The target is the multi-ubiquitin domain-containing protein from Burkholderia ubonensis.

Target sequence: MDEQQVVDVAGGNEHHPVSIAVEVNDERVVLNERRVTGSQIKATAIAQAVPIQLSFQLILKRPGEASKVIGDDEAVTVHDGMVFKAIPADDNS

Starting nanobody (VHH) binder, numbered sequentially along the chain: EVQLVESGGGLVQAGGSLRLSCVASGIKIGNRLTAWYRQPPGNERDWVATIFKDFTNYADSVKGRFTVSRDNAKNTLYLQMNSLEPEDTATYYCWDFAEDIWGQGTLVTVSS

The two are predicted to dock like this:
Amino acid sequence: MDEQQVVDVAGGNEHHPVSIAVEVNDERVVLNERRVTGSQIKATAIAQAVPIQLSFQLILKRPGEASKVIGDDEAVTVHDGMVFKAIPADDNS
Amino acid sequence: EVQLVESGGGLVQAGGSLRLSCVASGIKIGNRLTAWYRQPPGNERDWVATIFKDFTNYADSVKGRFTVSRDNAKNTLYLQMNSLEPEDTATYYCWDFAEDIWGQGTLVTVSS
């Protein structure tokens, strides 16, 4: 854990910030932290023009596994290429 | 009535710094999802930075140079812009997600 453990917050210093690209509803969303909550993923997606609401249910799609519902306060370690779906929380399908 | 009012824009030389302010009334900014956007001349409005509770996130083009913050006592959102480049020339807007409102914008011009 070499560079992640020594990365400093820098205002204008030469520094390679964390940048992790995930998908939310088939849209590319970039996160600047490796550990984020479900609500933070949704807030980031909203700011990057994904047409969802903070009240939507966030679901992590996992190849070969059942999908996982991510709680608003549940922390997730994110990696490039992770795929999320955000769906309205109050509707039956 | 909910309002957002930006200020602090102006003309600055490349390499310089500016701090923008967005004063809110009718809401408390503290925990809300709020953001800064910018609209370069002749272009669409681009996302710049987000603050939501204690979480911040930045567009790649400004990360490491810009810092978003807030002062809850003044109900004000800030954007500290360092190492400004001519490409940062734009009208900067603050935005509140829940009310879906924008400020009037403040113009930043970065000259070489």

Every structure and effect described here comes from computational prediction, not from measurement.

## Mutant 1: T50M

The T50M mutant, compared with the starting design, is predicted to bind far better. Thr50, in the binder's CDR2, contacts only Ala47 of the target, whereas methionine extends along the same helix to cover Ala43 and Thr44 as well. A long, flexible, nonpolar side chain probably fills space above these small residues that threonine cannot reach. T50M is carried forward, and this mutant becomes the incumbent, the best design so far.

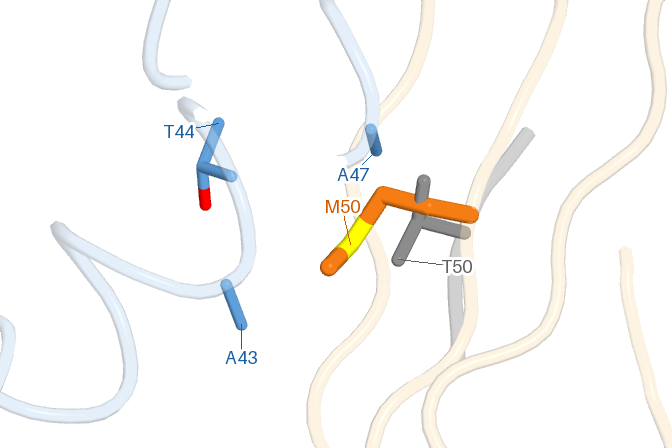
T50M beside target Ala43, Thr44 and Ala47, with the old side chain in gray, the new one in orange and target residues in blue. In every panel, a dashed line is a polar contact in that particular model; the text goes by what most predictions agree on, which may be fewer bonds.

## Mutant 2: F97L

Under F97L, predicted binding is essentially unaffected. Phe97, in the binder's CDR3, lies against target Ile46, Gln53 and Leu54. Leucine gives up Gln53 but keeps the aliphatic partners, while binder Phe52 gains a contact with target Gln40. The phenyl ring appears to offer no particular advantage here, and the incumbent stands.

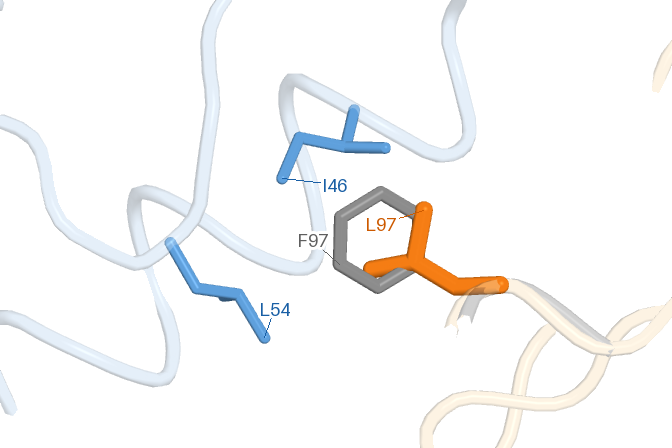
F97L with target Ile46 and Leu54, the old binder superimposed on the new pose.

## Mutant 3: N57Q

Modeling suggests that, upon N57Q, the binder gains affinity for the target. In the incumbent, CDR2 residue Asn57 hydrogen-bonds to the target backbone at Val30 and Asn32 and rests against Leu31, Asn32 and Thr44. Glutamine keeps the backbone bond to Asn32 and the packing with Asn32 and Thr44, but loses the rest. Its extra methylene may let the amide sit more comfortably, although the contacts alone do not explain the gain. N57Q joins T50M in the incumbent.

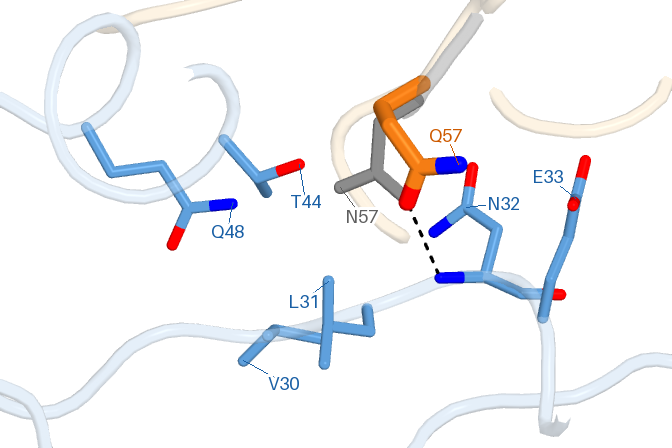
N57Q among target Val30, Leu31, Asn32, Glu33, Thr44 and Gln48.

## Mutant 4: F55L

In terms of binding, F55L is expected to make the binder far inferior to the incumbent. Phe55 of CDR2 spans target Glu33, Val36 and Gln40, which belong to a loop, a strand and a helix, respectively. Leucine reaches only Gln40. Hydrophobicity alone seems insufficient, probably because bridging this surface takes the breadth of a flat ring. The binder keeps Phe55.

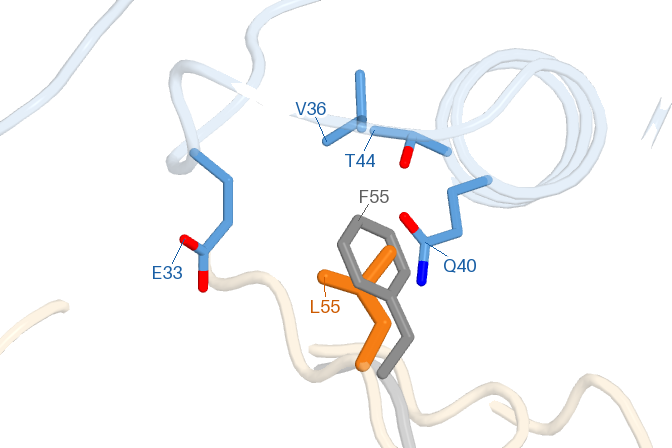
F55L with target Glu33, Val36, Gln40 and Thr44.

## Mutant 5: L33Q

For L33Q, the computed call is far worse binding. Leu33, in the binder's CDR1, sits against Ala43 and Ile46 on the target helix. The glutamine mutant cannot be placed reliably on the target, so its contacts are unknown. A plausible cause is that this nonpolar patch offers an amide little in exchange for the water it must shed. The substitution is dropped.

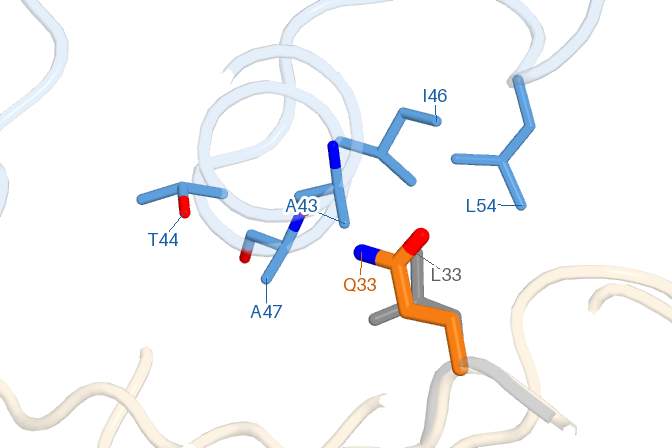
L33Q overlaid on the earlier design's pose, near target Ala43, Thr44, Ile46, Ala47 and Leu54.

## Mutant 6: F55Y

F55Y amounts to a large predicted setback. Tyrosine meets the same target residues as phenylalanine, Glu33, Val36 and Gln40, and binder Lys63 adds a contact with target Pro17, so the contacts do not account for the loss. The hydroxyl may be crowded, or buried without a good partner. Together with F55L, this suggests a site sensitive to both shape and polarity, and Phe55 stays in the binder.

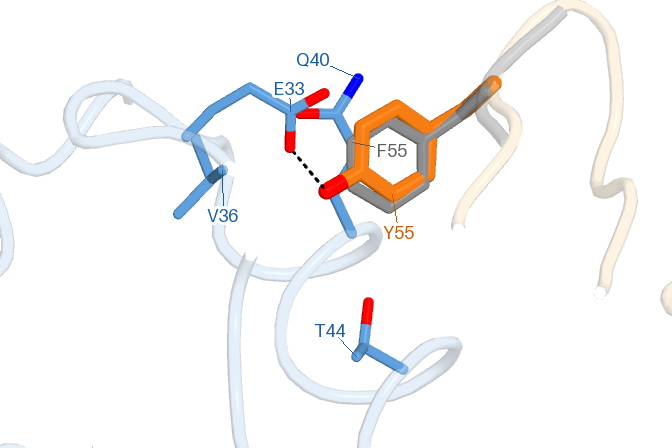
F55Y beside target Glu33, Val36, Gln40 and Thr44.

## Mutant 7: Q57S

Set against the incumbent, the Q57S mutant is predicted to bind far worse. Binder Gln57 bonds to the backbone of target Asn32 and leans on Asn32 and Thr44. Serine still forms a hydrogen bond to Asn32 but provides none of that packing, and binder Met50 also loses touch with target Thr44. A polar group apparently needs enough side chain behind it to fill this site. Glutamine is retained.

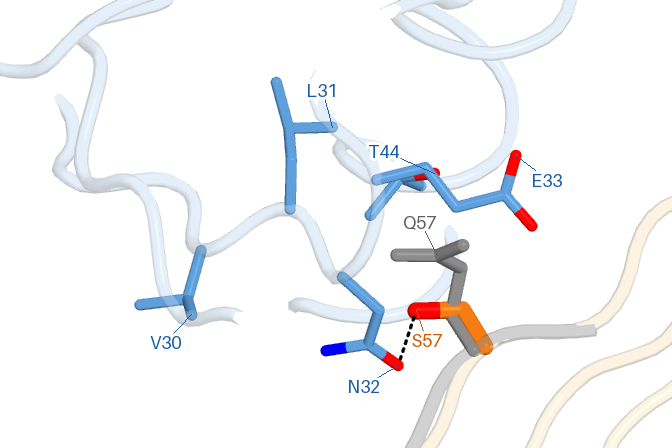
Q57S with target Val30, Leu31, Asn32, Glu33 and Thr44.

## Mutant 8: L33K

Under L33K, modeled binding is far worse. The incumbent holds Leu33 against target Ala43 and Ile46, whereas the lysine mutant yields no dependable arrangement of the complex. Lysine has a hydrocarbon stem, but burying its charged tip against nonpolar side chains is likely to be costly. The incumbent is unchanged.

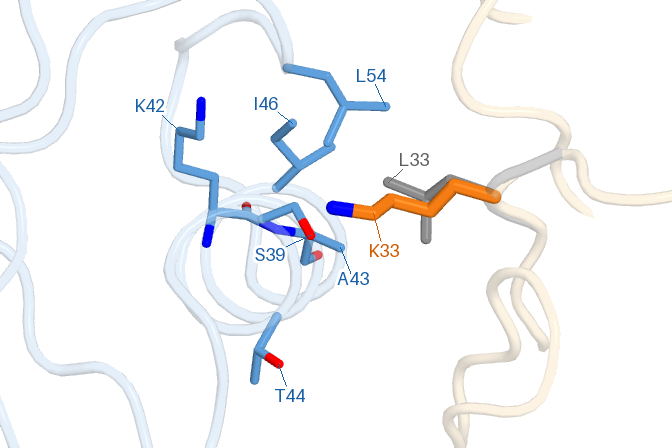
L33K placed on the earlier design's pose, with target Ser39, Lys42, Ala43, Thr44, Ile46 and Leu54.

## Mutant 9: Q57L

Modeling suggests that, upon Q57L, the binder loses a great deal of affinity. Leucine preserves glutamine's packing with target Asn32 and Thr44 and adds Leu31, but its side chain cannot hydrogen-bond to the Asn32 backbone. This complements Q57S, which has a hydrogen bond without the packing. The position seems to need both, as an amide side chain provides, and the binder keeps Gln57.

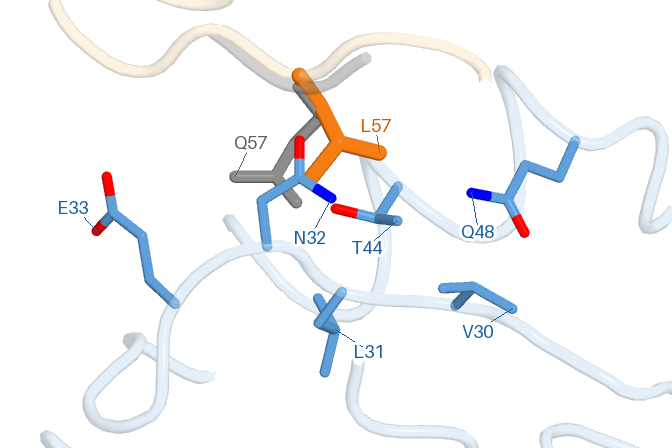
Q57L among target Val30, Leu31, Asn32, Glu33, Thr44 and Gln48.

## Mutant 10: F97S

In terms of predicted binding, F97S leaves the binder about on par with the incumbent. The ring's contacts with target Ile46, Gln53 and Leu54 shrink to a glancing touch on Ile46, and binder Lys63 no longer rests against target Asn32. That so much contact can go at so little cost implies that phenylalanine contributes little net benefit here. A residue can lie in an interface without carrying it. The substitution is not adopted.

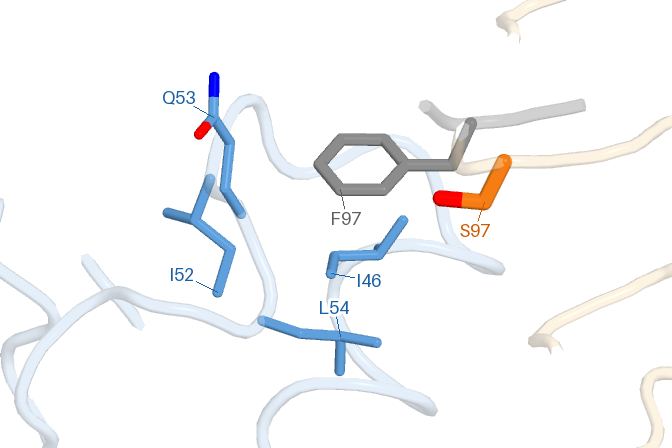
F97S with target Ile46, Ile52, Gln53 and Leu54.

## Mutant 11: F52Y

For F52Y, the computed call is no appreciable difference. Phe52, in the binder's CDR2, contacts target Ser39, Ala43 and Leu54, and tyrosine keeps these partners although the binder shifts on the target. The site appears to accommodate a hydroxyl without profiting from it, in contrast to the same change at binder position 55. The incumbent stands.

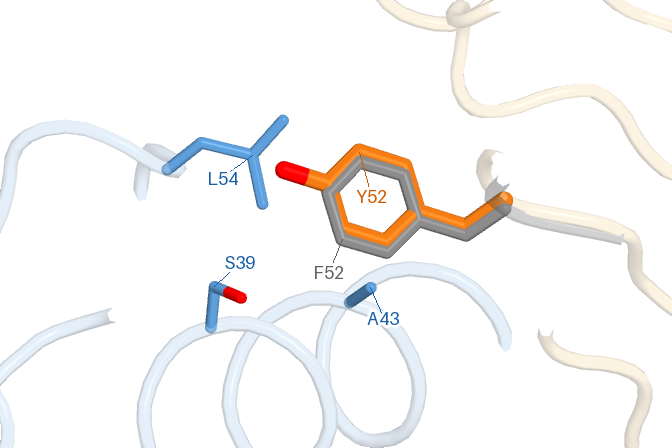
F52Y with target Ser39, Ala43 and Leu54, the old binder superimposed on the new pose.

## Mutant 12: F97Y

F97Y amounts to a predicted improvement. Tyrosine stays against target Ile46 and Leu54, gives up Gln53, and forms a new hydrogen bond to the Leu54 backbone. Elsewhere, binder Lys63 loses its contact with target Asn32. Since phenylalanine, leucine and serine fare alike at this position, the gain probably comes from a hydroxyl held far enough out to reach the target's main chain. F97Y is carried forward with T50M and N57Q.

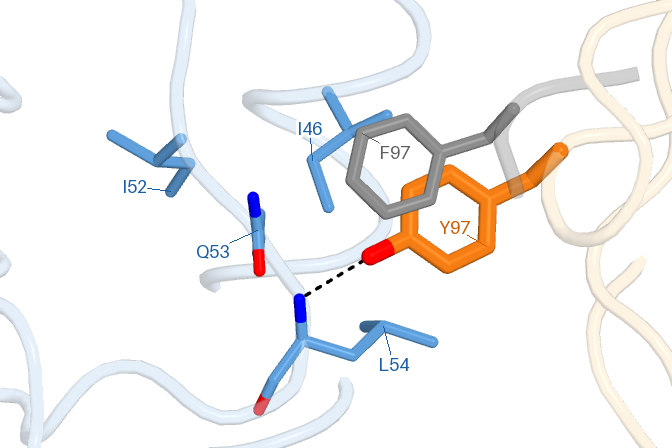
F97Y beside target Ile46, Ile52, Gln53 and Leu54.

## Mutant 13: W95A

Compared with the new incumbent, the W95A mutant is predicted to bind worse. Trp95, in the binder's CDR3, lies against target Ile46, while alanine makes no lasting contact with the target. Binder Tyr97 also loses both its packing and its backbone hydrogen bond with target Leu54. The bulky indole may therefore both cover Ile46 and help position the nearby tyrosine. Tryptophan is retained.

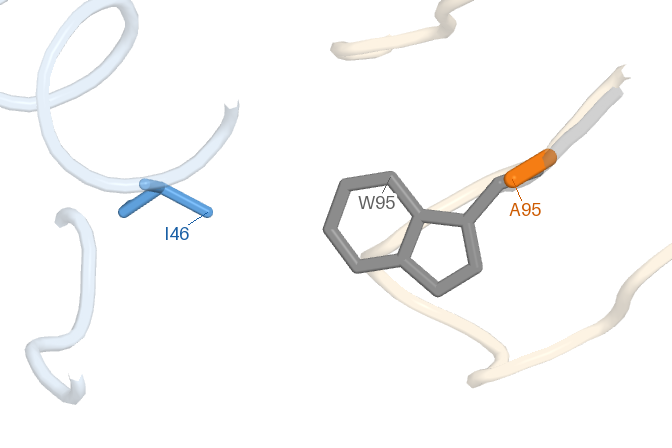
W95A next to target Ile46.

## Mutant 14: L33G

Under L33G, predicted binding is far worse. Lacking a side chain, glycine leaves target Ala43 and Ile46 without their leucine partner. Binder Tyr97 now contacts Ala43 and bonds to its backbone in place of that of target Leu54, a rearrangement that evidently does not compensate. With the glutamine and lysine mutants, this points to a need for nonpolar bulk at binder position 33, though added loop flexibility may also matter. The substitution is dropped.

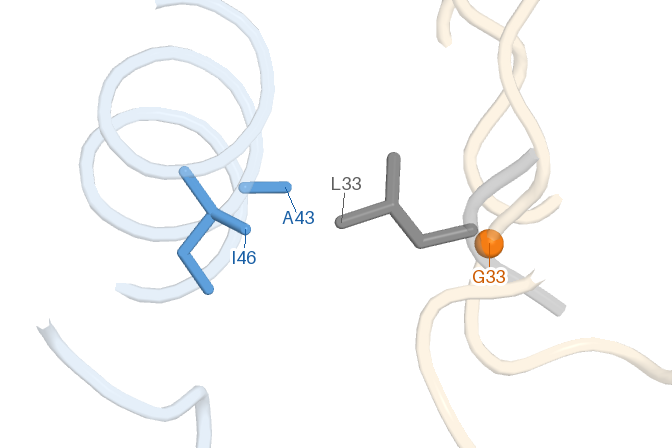
L33G with target Ala43 and Ile46.

## Mutant 15: Y97W

Modeling suggests that, upon Y97W, the binder loses affinity for the target. Tryptophan keeps the contacts with target Ile46 and Leu54 and regains Gln53, but the hydrogen bond to the Leu54 backbone disappears. Its ring nitrogen is presumably not placed to stand in for the tyrosine hydroxyl. This supports the inference that the bond matters more here than aromatic surface does, and the binder keeps Tyr97.

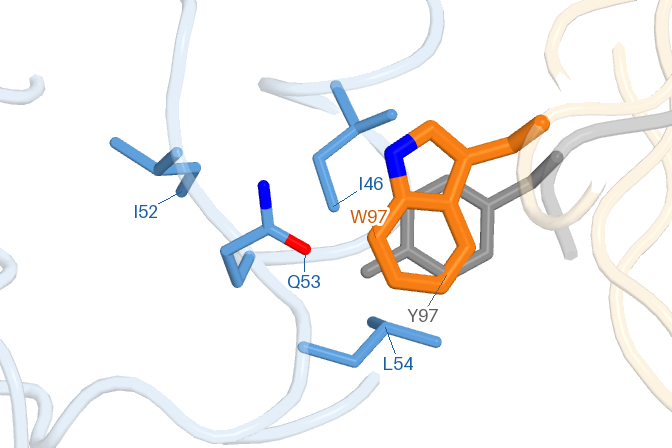
Y97W among target Ile46, Ile52, Gln53 and Leu54.

## Mutant 16: F52M

In terms of binding, F52M is expected to leave the binder roughly level with the incumbent. Methionine keeps phenylalanine's contacts with target Ser39 and Ala43 and trades Leu54 for Gln40. Aromaticity thus seems dispensable at this position, provided a side chain of similar bulk covers the helix. With no clear gain, the incumbent stands.

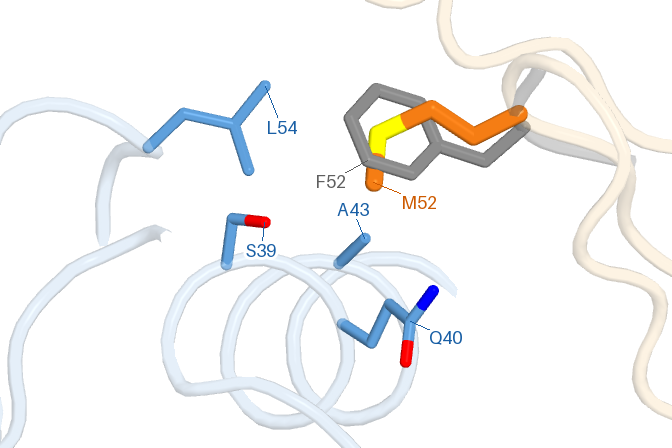
F52M with target Ser39, Gln40, Ala43 and Leu54.

## Mutant 17: F52S

For F52S, the computed call is far worse binding. Serine fails to hold the contacts that phenylalanine makes with target Ser39, Ala43 and Leu54, and finds no stable replacement. Given that tyrosine and methionine are tolerated, the likely cause is the loss of a large, mostly nonpolar side chain. Unlike the packing at binder position 97, this packing appears to be needed, and phenylalanine is retained.

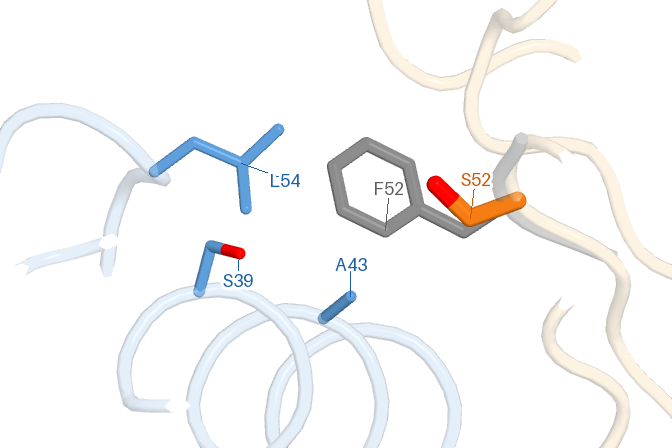
F52S beside target Ser39, Ala43 and Leu54.

## The final design

The best design overall is mutant 12, which combines T50M, N57Q and F97Y. It is predicted to bind far better than the starting nanobody, and its interface is modeled with confidence.

Final sequence: EVQLVESGGGLVQAGGSLRLSCVASGIKIGNRLTAWYRQPPGNERDWVAMIFKDFTQYADSVKGRFTVSRDNAKNTLYLQMNSLEPEDTATYYCWDYAEDIWGQGTLVTVSS

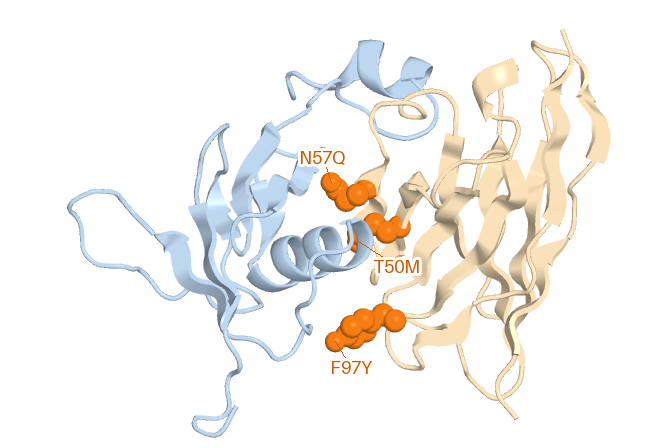
The whole final complex, with the target in pale blue, the binder in pale orange and the side chains introduced by T50M, N57Q and F97Y as orange spheres.

## What the target wants from a binder

The predictions favor close, largely nonpolar coverage of the target helix around Ala43, Ile46 and Ala47. On the binder, this means leucine at position 33, the reach of methionine at 50, tryptophan at 95, and a large side chain at 52, where phenylalanine, tyrosine and methionine serve about equally. Binder position 55 is more selective, with phenylalanine strongly preferred over leucine and tyrosine for spanning target Glu33, Val36 and Gln40.

Around this core, the predictions favor hydrogen bonds to the backbone of target loops, made by side chains long enough to pack as well: binder Gln57 to target Asn32, and binder Tyr97 to target Leu54. The final model also has binder Tyr37, Tyr58, Asp60 and Lys63 hydrogen-bonding to target Ala47, Asn32, Ser19 and Val18, respectively, and binder Trp47 lying against target Ala47 and Gln48. No mutant tests how much these contribute.

The changes to avoid in the binder, according to the predictions, are polar or charged residues at 33, shrinking the side chain to a very small one at 33, 52, 57 or 95, and removing the ring or adding a hydroxyl at 55. Trading a backbone hydrogen bond for extra packing, as with leucine at 57 or tryptophan at 97, is also predicted to weaken binding.